# Fitting a helical minibinder to an acid-rimmed surface of RimM

The site posed a problem of mixed chemistry. Leucine, isoleucine, proline and phenylalanine side chains formed a nonpolar patch, with glutamates and exposed backbone around it. A binder had to cover the greasy part without stranding polar groups away from water. The target was ribosome maturation factor RimM from Marinilabiliaceae.

Target sequence, possibly a single domain: MLDKSEFTYIGKLAKPHGVSGETAIRLIPEVAESEFDPTFIFLYIDNGLVPFRVSEFRYKGEDVLLVKLPLLKTEKEIRKLMNTDIYISPQEVSVPSASTNNINAFNGFKAIDINEGELGIIDSIQDISGNPLFIINGKKGELLIPVAEEFIVNIDEEKKTIELDIPEGLLDLNEE

Starting binder, 63 residues with three helices: MSEEKLERLLNKYKKMLKKEGFSDEAIEYGVRMYRFFYKYVKYFPDYKFLKFIAEKYEKRKQQ

The predicted pose of the binder on its target:
Amino acid sequence: MLDKSEFTYIGKLAKPHGVSGETAIRLIPEVAESEFDPTFIFLYIDNGLVPFRVSEFRYKGEDVLLVKLPLLKTEKEIRKLMNTDIYISPQEVSVPSASTNNINAFNGFKAIDINEGELGIIDSIQDISGNPLFIINGKKGELLIPVAEEFIVNIDEEKKTIELDIPEGLLDLNEE
Amino acid sequence: MSEEKLERLLNKYKKMLKKEGFSDEAIEYGVRMYRFFYKYVKYFPDYKFLKFIAEKYEKRKQQ
């Protein structure tokens, strides 16, 4: 059975609009700005994700996606499923929503900047829609630092330290 | 992504955050943080990310 925690919620099935045979999806704000080309959508029915192939799609206004689903041919069938939660594979959105496999890998590591010295202790990595952030508990408060290869100088798993080269402006911005 | 599309998405996200009740200061902080990210890692503009940063800013200022 497909697990909805592995999929991206995009919105709800809405009233049929447009030409006959189109199914409307009212997109949540976070997704409405995305430009994605769906090939399958997943309706959450009876505690399970049910795949529906998308044969045609078009955007309407700011927050509506119109799709043709070969398995939902009539207005009556579409109306039975109104307000059903709709999911999509995270690989089909324009921003990958994949989490890191081990977001706790650096919990407790000491973060050290090559210029500013000891920053604090890494509390976690929080991955927000494929945008991972180190959350560092420092003396002046919480620091939010992108997990970027360009910033990572060295990782010492034995000593539990991570050495970073953080642009000065980013550290200053974190202290505002 | 083109710079034009990036600016359009950021402006739309700022309007959405304001509608949710975030202060102008928190919204601008989120955008500034995102632009720093974009400069170094070409991070895709994302409403959830900007909202997360704005929430952290407001929580920090309440202390």

All structures and binding effects here, however plausible, were computed rather than measured. A script chose the edits and applied each set to the best design so far. Residues belong to the binder unless marked as the target's.

## p.Lys12Asp/p.Phe37Ser

Lys12 in helix 1 had no steady partner, while Phe37 in helix 2 lay against target Leu133 and Pro146. When aspartate and serine were introduced, the predicted verdict for binding was impairment. The variant could not be placed reliably. Losing a ring from the nonpolar patch was a plausible cause, though the charge reversal could also have contributed.

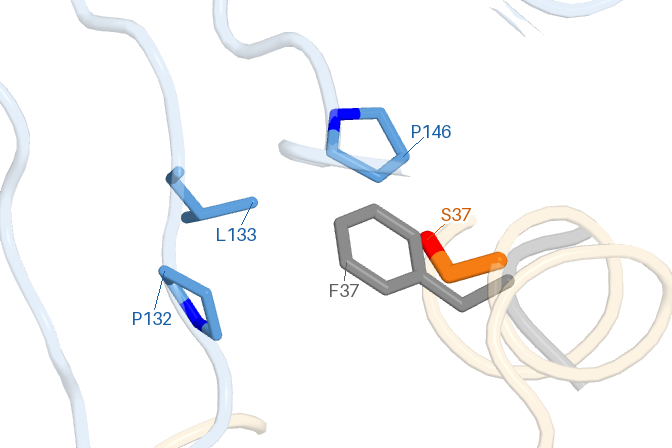
The p.Phe37Ser edit, laid onto the earlier pose, with the old side chain gray, the new one orange, and target Pro132, Leu133 and Pro146 blue. In every panel, a dashed line is a polar contact in that particular model; a bond that most other predictions lack is treated as absent in the text.

## p.Phe36Lys/p.Phe44Arg/p.Phe49Leu

Phe36 in helix 2 covered target Pro167, Gly169, Leu170 and Leu173. Loop residue Phe44 touched target Ser94, and Phe49 in helix 3 met target Ile128, Asn131 and Leu133. Modelled binding strength seemed higher than for the starting design, and all three edits were carried forward.

Lys36 kept only target Leu173, Arg44 grazed the surface, and Leu49 retained target Ile128 and Asn131. Nearby, Phe37 gained target Leu144, Tyr40 gained target Leu170, and Val41 took over target Phe151 from Tyr40. Helix 2 may have settled better, and the added positive charge may have suited the acidic target.

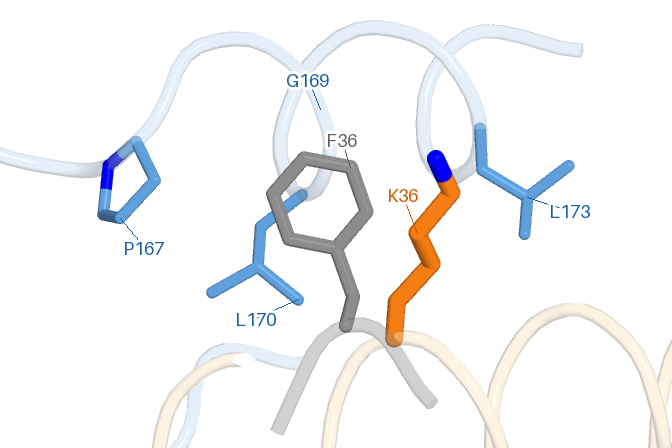
The p.Phe36Lys edit beside target Pro167, Gly169, Leu170 and Leu173.

## p.Lys5His/p.Tyr40Ser

Lys5 in helix 1 touched target Glu35, and Tyr40 in helix 2 rested on target Pro167, Gly169 and Leu170. With these edits, predicted affinity fell. His5 hydrogen-bonded to the backbone of target Ser34 and met target Phe36, but Ser40 scarcely reached the surface. Serine was probably too short to cover what the ring had covered.

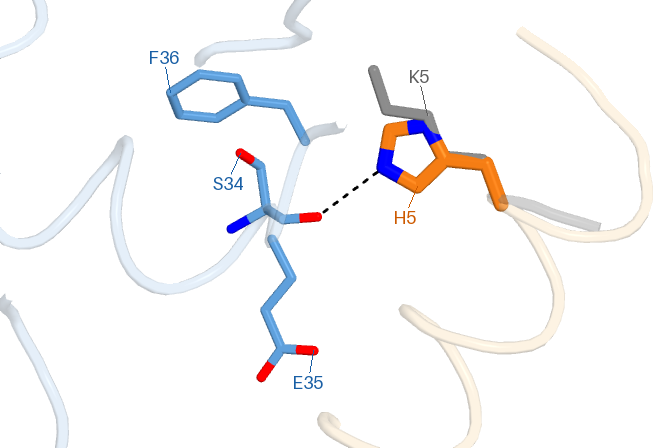
The p.Lys5His edit near target Ser34, Glu35 and Phe36, with the old binder laid onto the new pose.

## p.Phe37Val/p.Leu49Tyr

Phe37 sat among target Leu133, Leu144, Pro146 and Leu170, and Leu49 against target Ile128 and Asn131. The computed verdict on this variant: a greatly impaired binder. No dependable pose emerged. A short, branched valine may have underfilled the patch, or tyrosine may have crowded its neighbours.

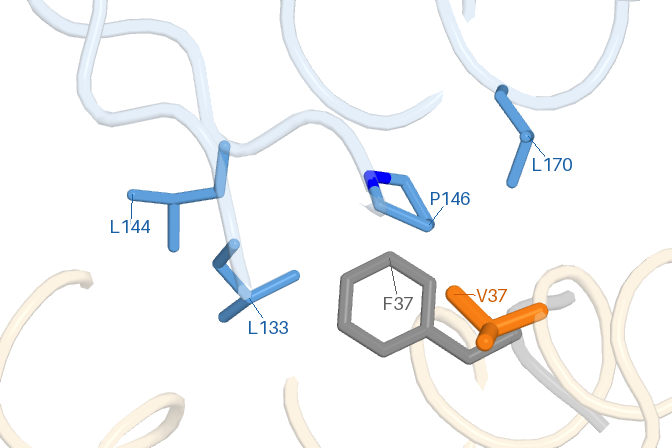
The p.Phe37Val edit among target Leu133, Leu144, Pro146 and Leu170.

## p.Met33Leu/p.Phe37Tyr

Met33 in helix 2 touched target Leu173 and Asn174, one turn from Phe37 in its nonpolar cluster. Once leucine and tyrosine were introduced, the predicted verdict was improvement, and both were kept.

Leu33 preserved the methionine's contacts. Tyr37 stayed against target Leu133, Pro146 and Leu170 and hydrogen-bonded to the backbone of target Leu144, while Lys36 gained target Gly169. Either the new bond or leucine's lower flexibility could have helped.

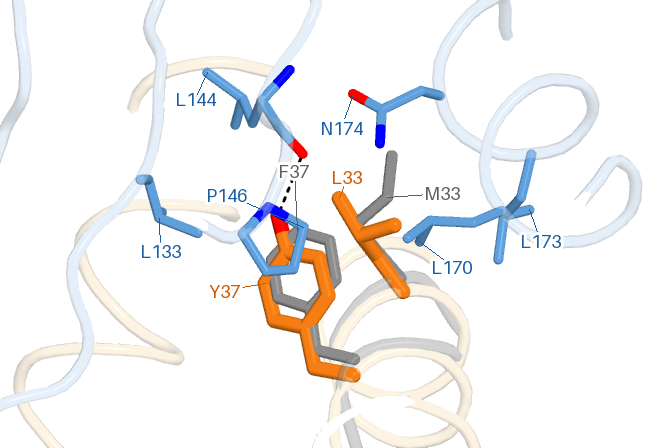
The p.Met33Leu/p.Phe37Tyr edits with target Leu133, Leu144, Pro146, Leu170, Leu173 and Asn174.

## p.Lys12Glu/p.Arg60Lys

Lys12 now formed a salt bridge with target Glu35, and Arg60 in helix 3 hydrogen-bonded to the backbone of target Glu176. Predicted binding strength seemed far lower than for the best design so far. Neither replacement held a contact, and Lys5, Arg8 and Leu9 lost interactions with target Glu35 or Asp37. Charge repulsion probably loosened helix 1, while lysine may have lacked arginine's reach.

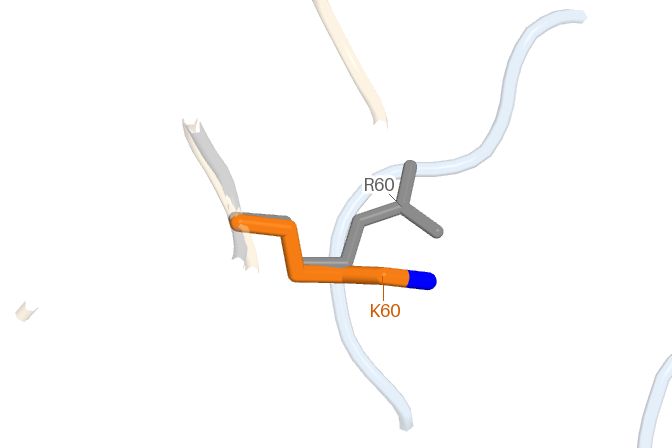
The p.Arg60Lys edit, with the old binder laid onto the new pose and no target residue near enough to draw.

## p.Leu33His/p.Arg44Tyr

Leu33 lay against target Leu173 and Asn174, and Arg44 brushed target Glu35, Phe36, Asp37 and Asn131. With this pair, computed affinity fell sharply. His33 met target Leu144 and Leu173 and hydrogen-bonded to target Asn174, Tyr44 only skimmed target Asn131, and Lys5 and Arg8 lost their salt bridges. Burying a polar ring or removing a positive charge may have outweighed the new bond.

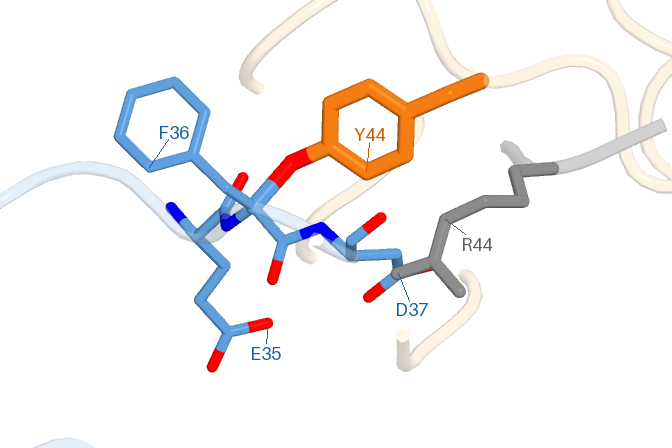
The p.Arg44Tyr edit near target Glu35, Phe36 and Asp37.

## p.Lys5Glu/p.Tyr13Ile

In helix 1, Lys5 paired with target Asp37 and bonded to the backbone of target Glu35, while Tyr13 leaned on target Glu33 and bonded to its backbone. The predicted verdict: a much poorer binder. Both positions lost contact, and Arg8, Leu9 and Lys12 let go of target Glu35. The acidic stretch likely repelled glutamate, and isoleucine's side chain offered no hydrogen bond.

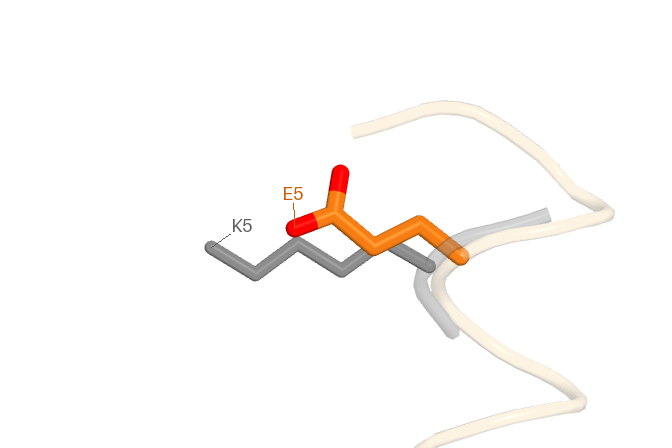
The p.Lys5Glu edit, with the old binder laid onto the new pose and no target residue within drawing range.

## p.Lys5Arg/p.Tyr37Phe/p.Val41Thr

Lys5 engaged target Glu35 and Asp37, Tyr37 bonded to target Leu144, and Val41 in helix 2 touched target Pro146 and Phe151. When all three were replaced, the expected result for binding was severe impairment.

Arg5 made only glancing contact, Phe37 kept the nonpolar cluster without the hydrogen bond, and Thr41 retained valine's partners. A weaker helix 1 attachment, the lost bond and threonine's hydroxyl in a greasy spot were all possible costs.

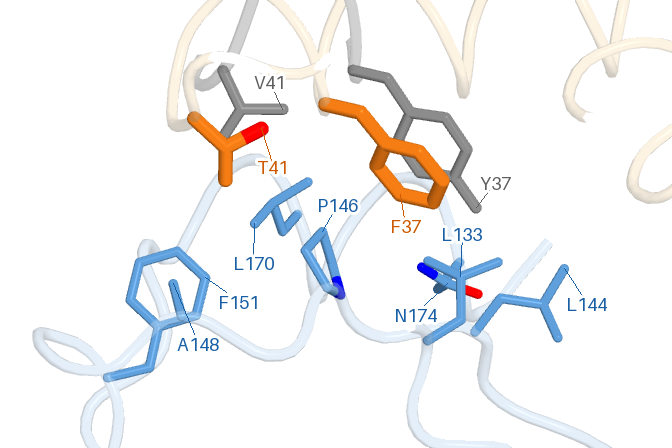
The p.Tyr37Phe/p.Val41Thr edits with target Leu133, Leu144, Pro146, Ala148, Phe151 and Leu170.

## p.Tyr43Val/p.Asp46Lys

In the loop, Tyr43 lay along target Asn131, Pro132 and Pro146 and bonded to the backbone of target Pro132 and Val147. Asp46 hydrogen-bonded to target Ser129. Modelled binding seemed far weaker than for the best design so far. Val43 merely grazed target Asn131, Lys46 touched target Ser34 and Ser129 without bonding, and Arg8 and Lys12 lost their salt bridges. The loop's hydrogen bonds had probably helped position the binder.

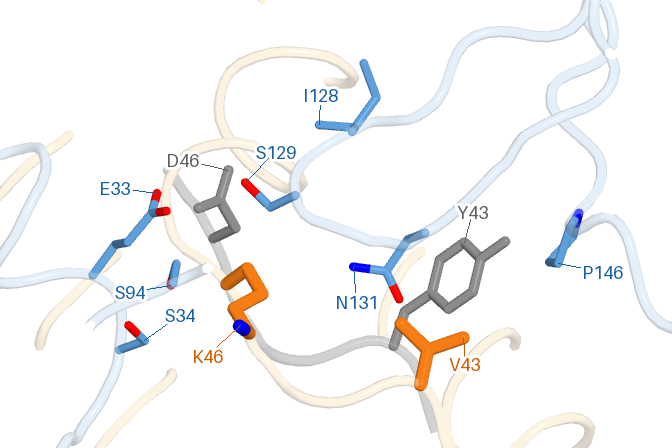
The p.Tyr43Val/p.Asp46Lys edits near target Ser34, Ser129, Asn131 and Pro146.

## p.Tyr40Glu/p.Lys48Ile

Tyr40 covered target Pro167 and Leu170, and Lys48 in helix 3 skimmed target Ile128 and Ser129. With these edits, predicted affinity dropped steeply. Ile48 settled against target Pro96 and Ile128, but Glu40 kept only target Pro167. A carboxylate on nonpolar surface was a likely penalty, and both edits made the binder less positive.

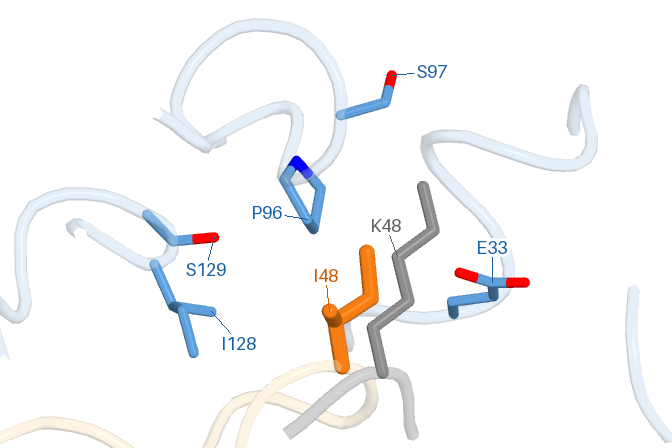
The p.Lys48Ile edit near target Pro96, Ile128 and Ser129.

## p.Leu9Gln/p.Tyr13Arg/p.Arg32Lys

In helix 1, Leu9 touched target Glu35 and Tyr13 held target Glu33. Arg32 in helix 2 rested on target Leu173. The computed verdict: a severely impaired binder. Its placement was too uncertain for contacts to explain the loss, though replacing leucine and tyrosine with more polar residues might have unsettled helix 1.

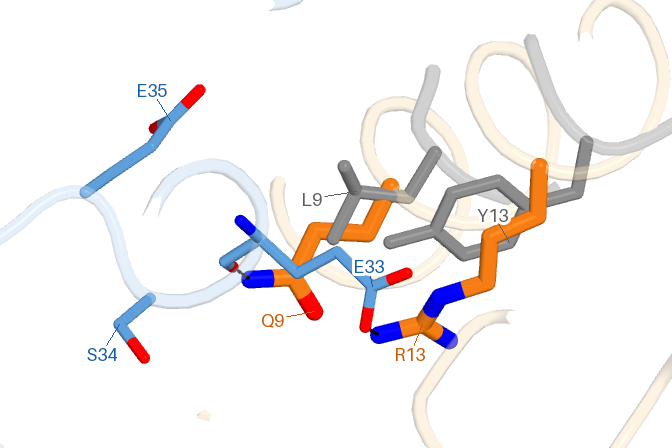
The p.Leu9Gln/p.Tyr13Arg edits beside target Glu33, Ser34 and Glu35.

## p.Lys5Ile/p.Tyr40Arg

Lys5 held target Glu35 and Asp37, and Tyr40 lay over target Pro167 and Leu170. When isoleucine and arginine were introduced, the predicted verdict was major impairment. No trustworthy pose was found. Both edits plausibly mismatched their surroundings, one removing a charge beside acids and the other adding a charge over nonpolar surface.

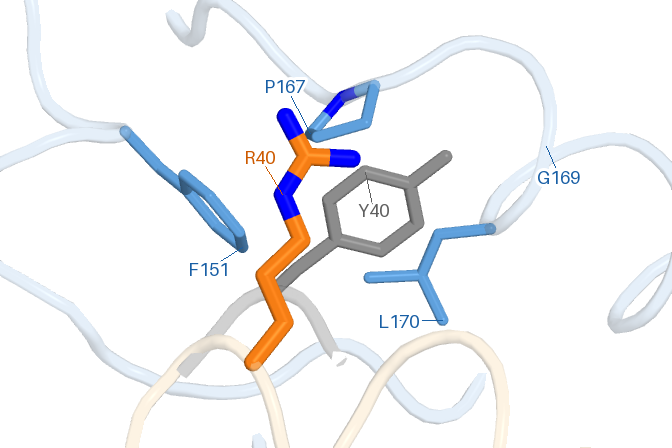
The p.Tyr40Arg edit, laid onto the earlier pose, with target Phe151, Pro167, Gly169 and Leu170.

## p.Tyr37Phe/p.Tyr57Arg

Tyr37 filled the nonpolar cluster and bonded to target Leu144, whereas Tyr57 in helix 3 had no lasting contact. Computed binding strength seemed higher than for the best design so far, and both edits were carried forward.

Phe37 nestled among target Leu133, Leu144, Pro146 and Leu170, and Arg57 hydrogen-bonded to the backbone of target Glu176. The new bond and charge may have supplied the gain, although neither edit was tested alone. The hydroxyl at position 37 appeared dispensable, shifting suspicion for the earlier loss toward p.Lys5Arg or p.Val41Thr.

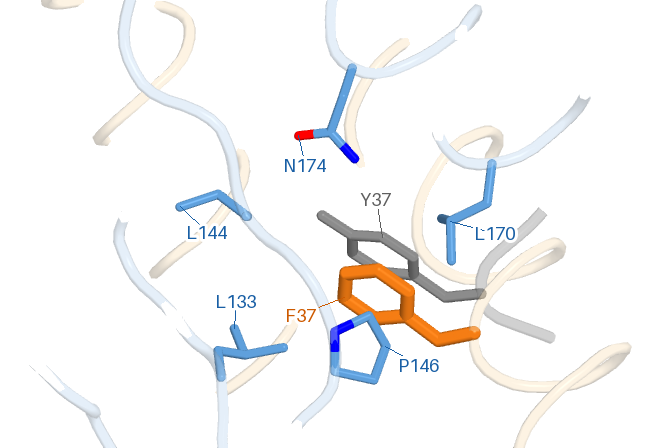
The p.Tyr37Phe edit among target Leu133, Leu144, Pro146 and Leu170.

## p.Lys12Ser/p.Lys36Asp

Lys12 now touched target Glu62, and Lys36 lay across target Gly169 and Leu170. With both lysines replaced, expected affinity fell a long way. Ser12 had no partner, Asp36 met target Leu173, and Tyr29 lost its hold on that leucine. Reduced positive charge facing an acidic target was a reasonable explanation.

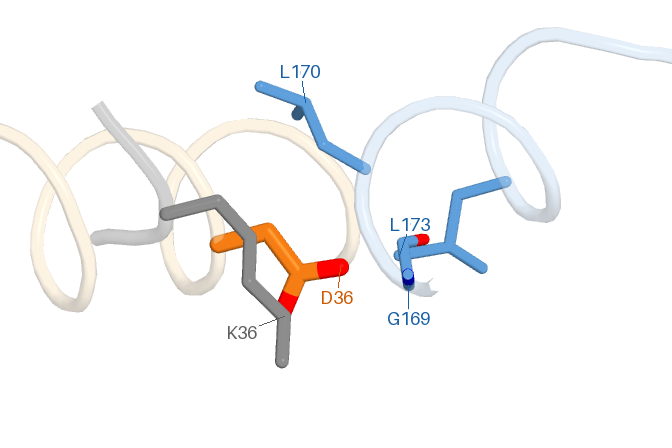
The p.Lys36Asp edit beside target Gly169, Leu170 and Leu173.

## p.Val41Met/p.Arg44Trp/p.Arg60Phe

Val41 fitted against target Pro146, Ala148 and Phe151, Arg44 brushed target Asn131, and Arg60 bonded to the backbone of target Lys140 and Asn174. The predicted verdict: a far weaker binder.

The pose shifted. Met41 moved to target Asn131 and Leu133, Trp44 made a backbone hydrogen bond with target Ser94, and Phe60 found no partner. Arg32 and Lys36 also lost contacts. Extra bulk may have displaced helix 2, compounded by the loss of two arginines.

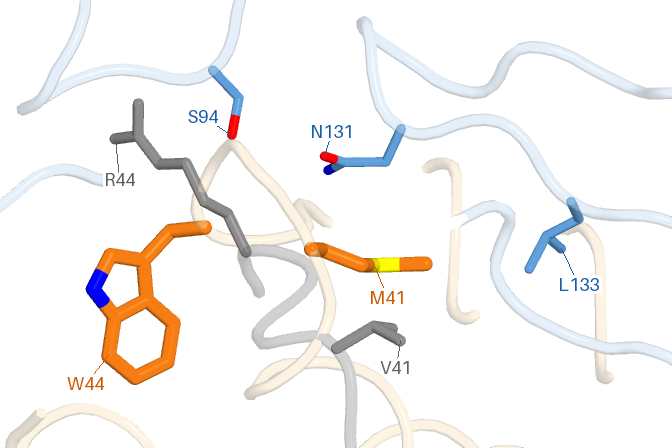
The p.Val41Met/p.Arg44Trp edits near target Ser94, Asn131 and Leu133, with the old binder laid onto the new pose.

## p.Lys12Glu/p.Lys48Trp

Lys12 touched target Glu62, and Lys48 lightly met target Ile128 and Ser129. Once these edits were introduced, the modelled verdict was strong impairment. Glu12 lost contact, and Trp48 engaged no more closely than lysine had. Such small contact changes hardly explained the result, which suggested longer-range electrostatics.

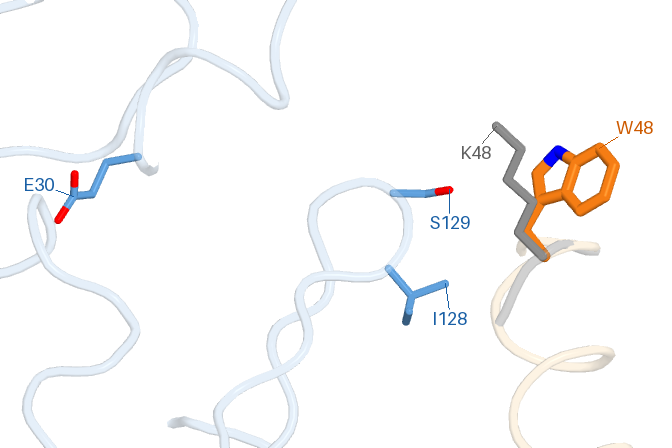
The p.Lys48Trp edit near target Glu30, Ile128 and Ser129.

## p.Leu33Tyr/p.Arg60Lys

Leu33 sat against target Leu144 and Leu173, and Arg60 bonded to target Lys140 and Asn174. Predicted binding strength seemed much lower than for the best design so far. Tyr33 bonded to target Asn174 but left target Leu144, Lys60 held nothing, and Tyr29 and Arg32 lost target Leu173. The larger ring may have pushed its neighbours away, and lysine again failed to reproduce arginine's hydrogen bonding.

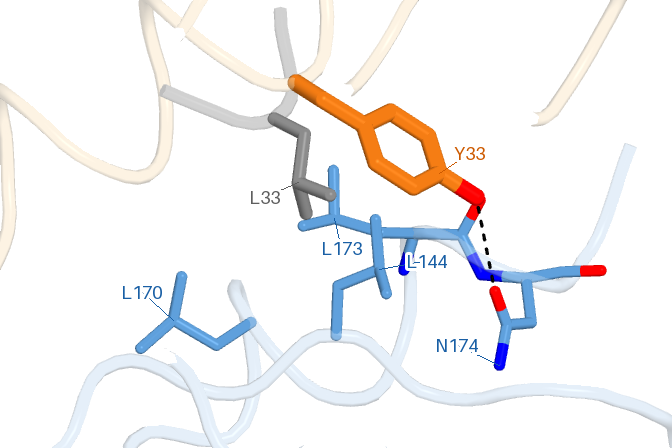
The p.Leu33Tyr edit with target Leu144, Leu170, Leu173 and Asn174.

## p.Arg32Lys/p.Tyr40Phe

Arg32 touched target Leu173 and formed a salt bridge with target Glu176, while Tyr40 covered target Phe151, Pro167 and Leu170. With these edits, predicted affinity stayed about where it was, and they were not adopted. Lys32 lost the salt bridge, and Phe40 kept target Pro167 and Leu170. The ring at position 40 apparently mattered more than its hydroxyl.

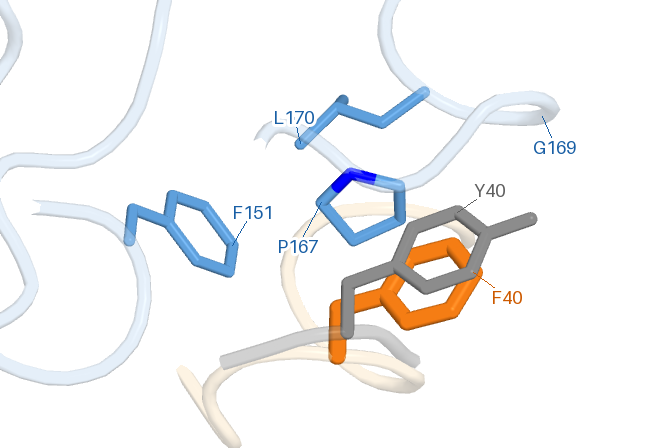
The p.Tyr40Phe edit beside target Phe151, Pro167, Gly169 and Leu170.

## The resulting design and what the predictions favored

The best design overall carried p.Met33Leu/p.Phe36Lys/p.Phe44Arg/p.Phe49Leu/p.Tyr57Arg, with position 37 back at phenylalanine. It was predicted to bind far better than the start, through a confidently modelled interface.

Final sequence: MSEEKLERLLNKYKKMLKKEGFSDEAIEYGVRLYRKFYKYVKYRPDYKLLKFIAEKREKRKQQ

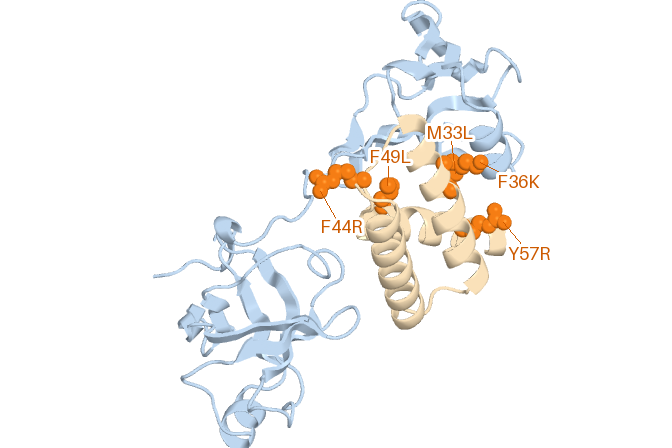
The whole final complex, with the target pale blue, the binder pale orange and side chains that differ from the start as orange spheres.

The predictions favored a nonpolar face on helix 2, although edits always came in groups and each preference remained an inference. Aromatic rings suited position 37, among target Leu133, Leu144, Pro146 and Leu170, and position 40, over target Pro167 and Leu170. Phenylalanine or tyrosine served at both. Beside them, the aliphatic Leu33 and Val41 were preferred to larger or more polar replacements. On helix 3, Leu49 and the unedited Phe52 extended the cover over target Ile128.

Around that centre, the models favored hydrogen bonds and positive charge. Tyr43 and Asp46 secured the loop, Lys56 paired with target Glu142, and Arg57 and Arg60 reached backbone at the target's C-terminal end. Lysines at 5, 12, 36 and 48 and arginine at 44 suited the acidic surroundings, and Tyr13 was best left in place. The predictions argued against small or charged residues in place of the central rings, extra bulk at 33 or 41, lysine at 60, and acidic residues where the binder's lysines faced the target.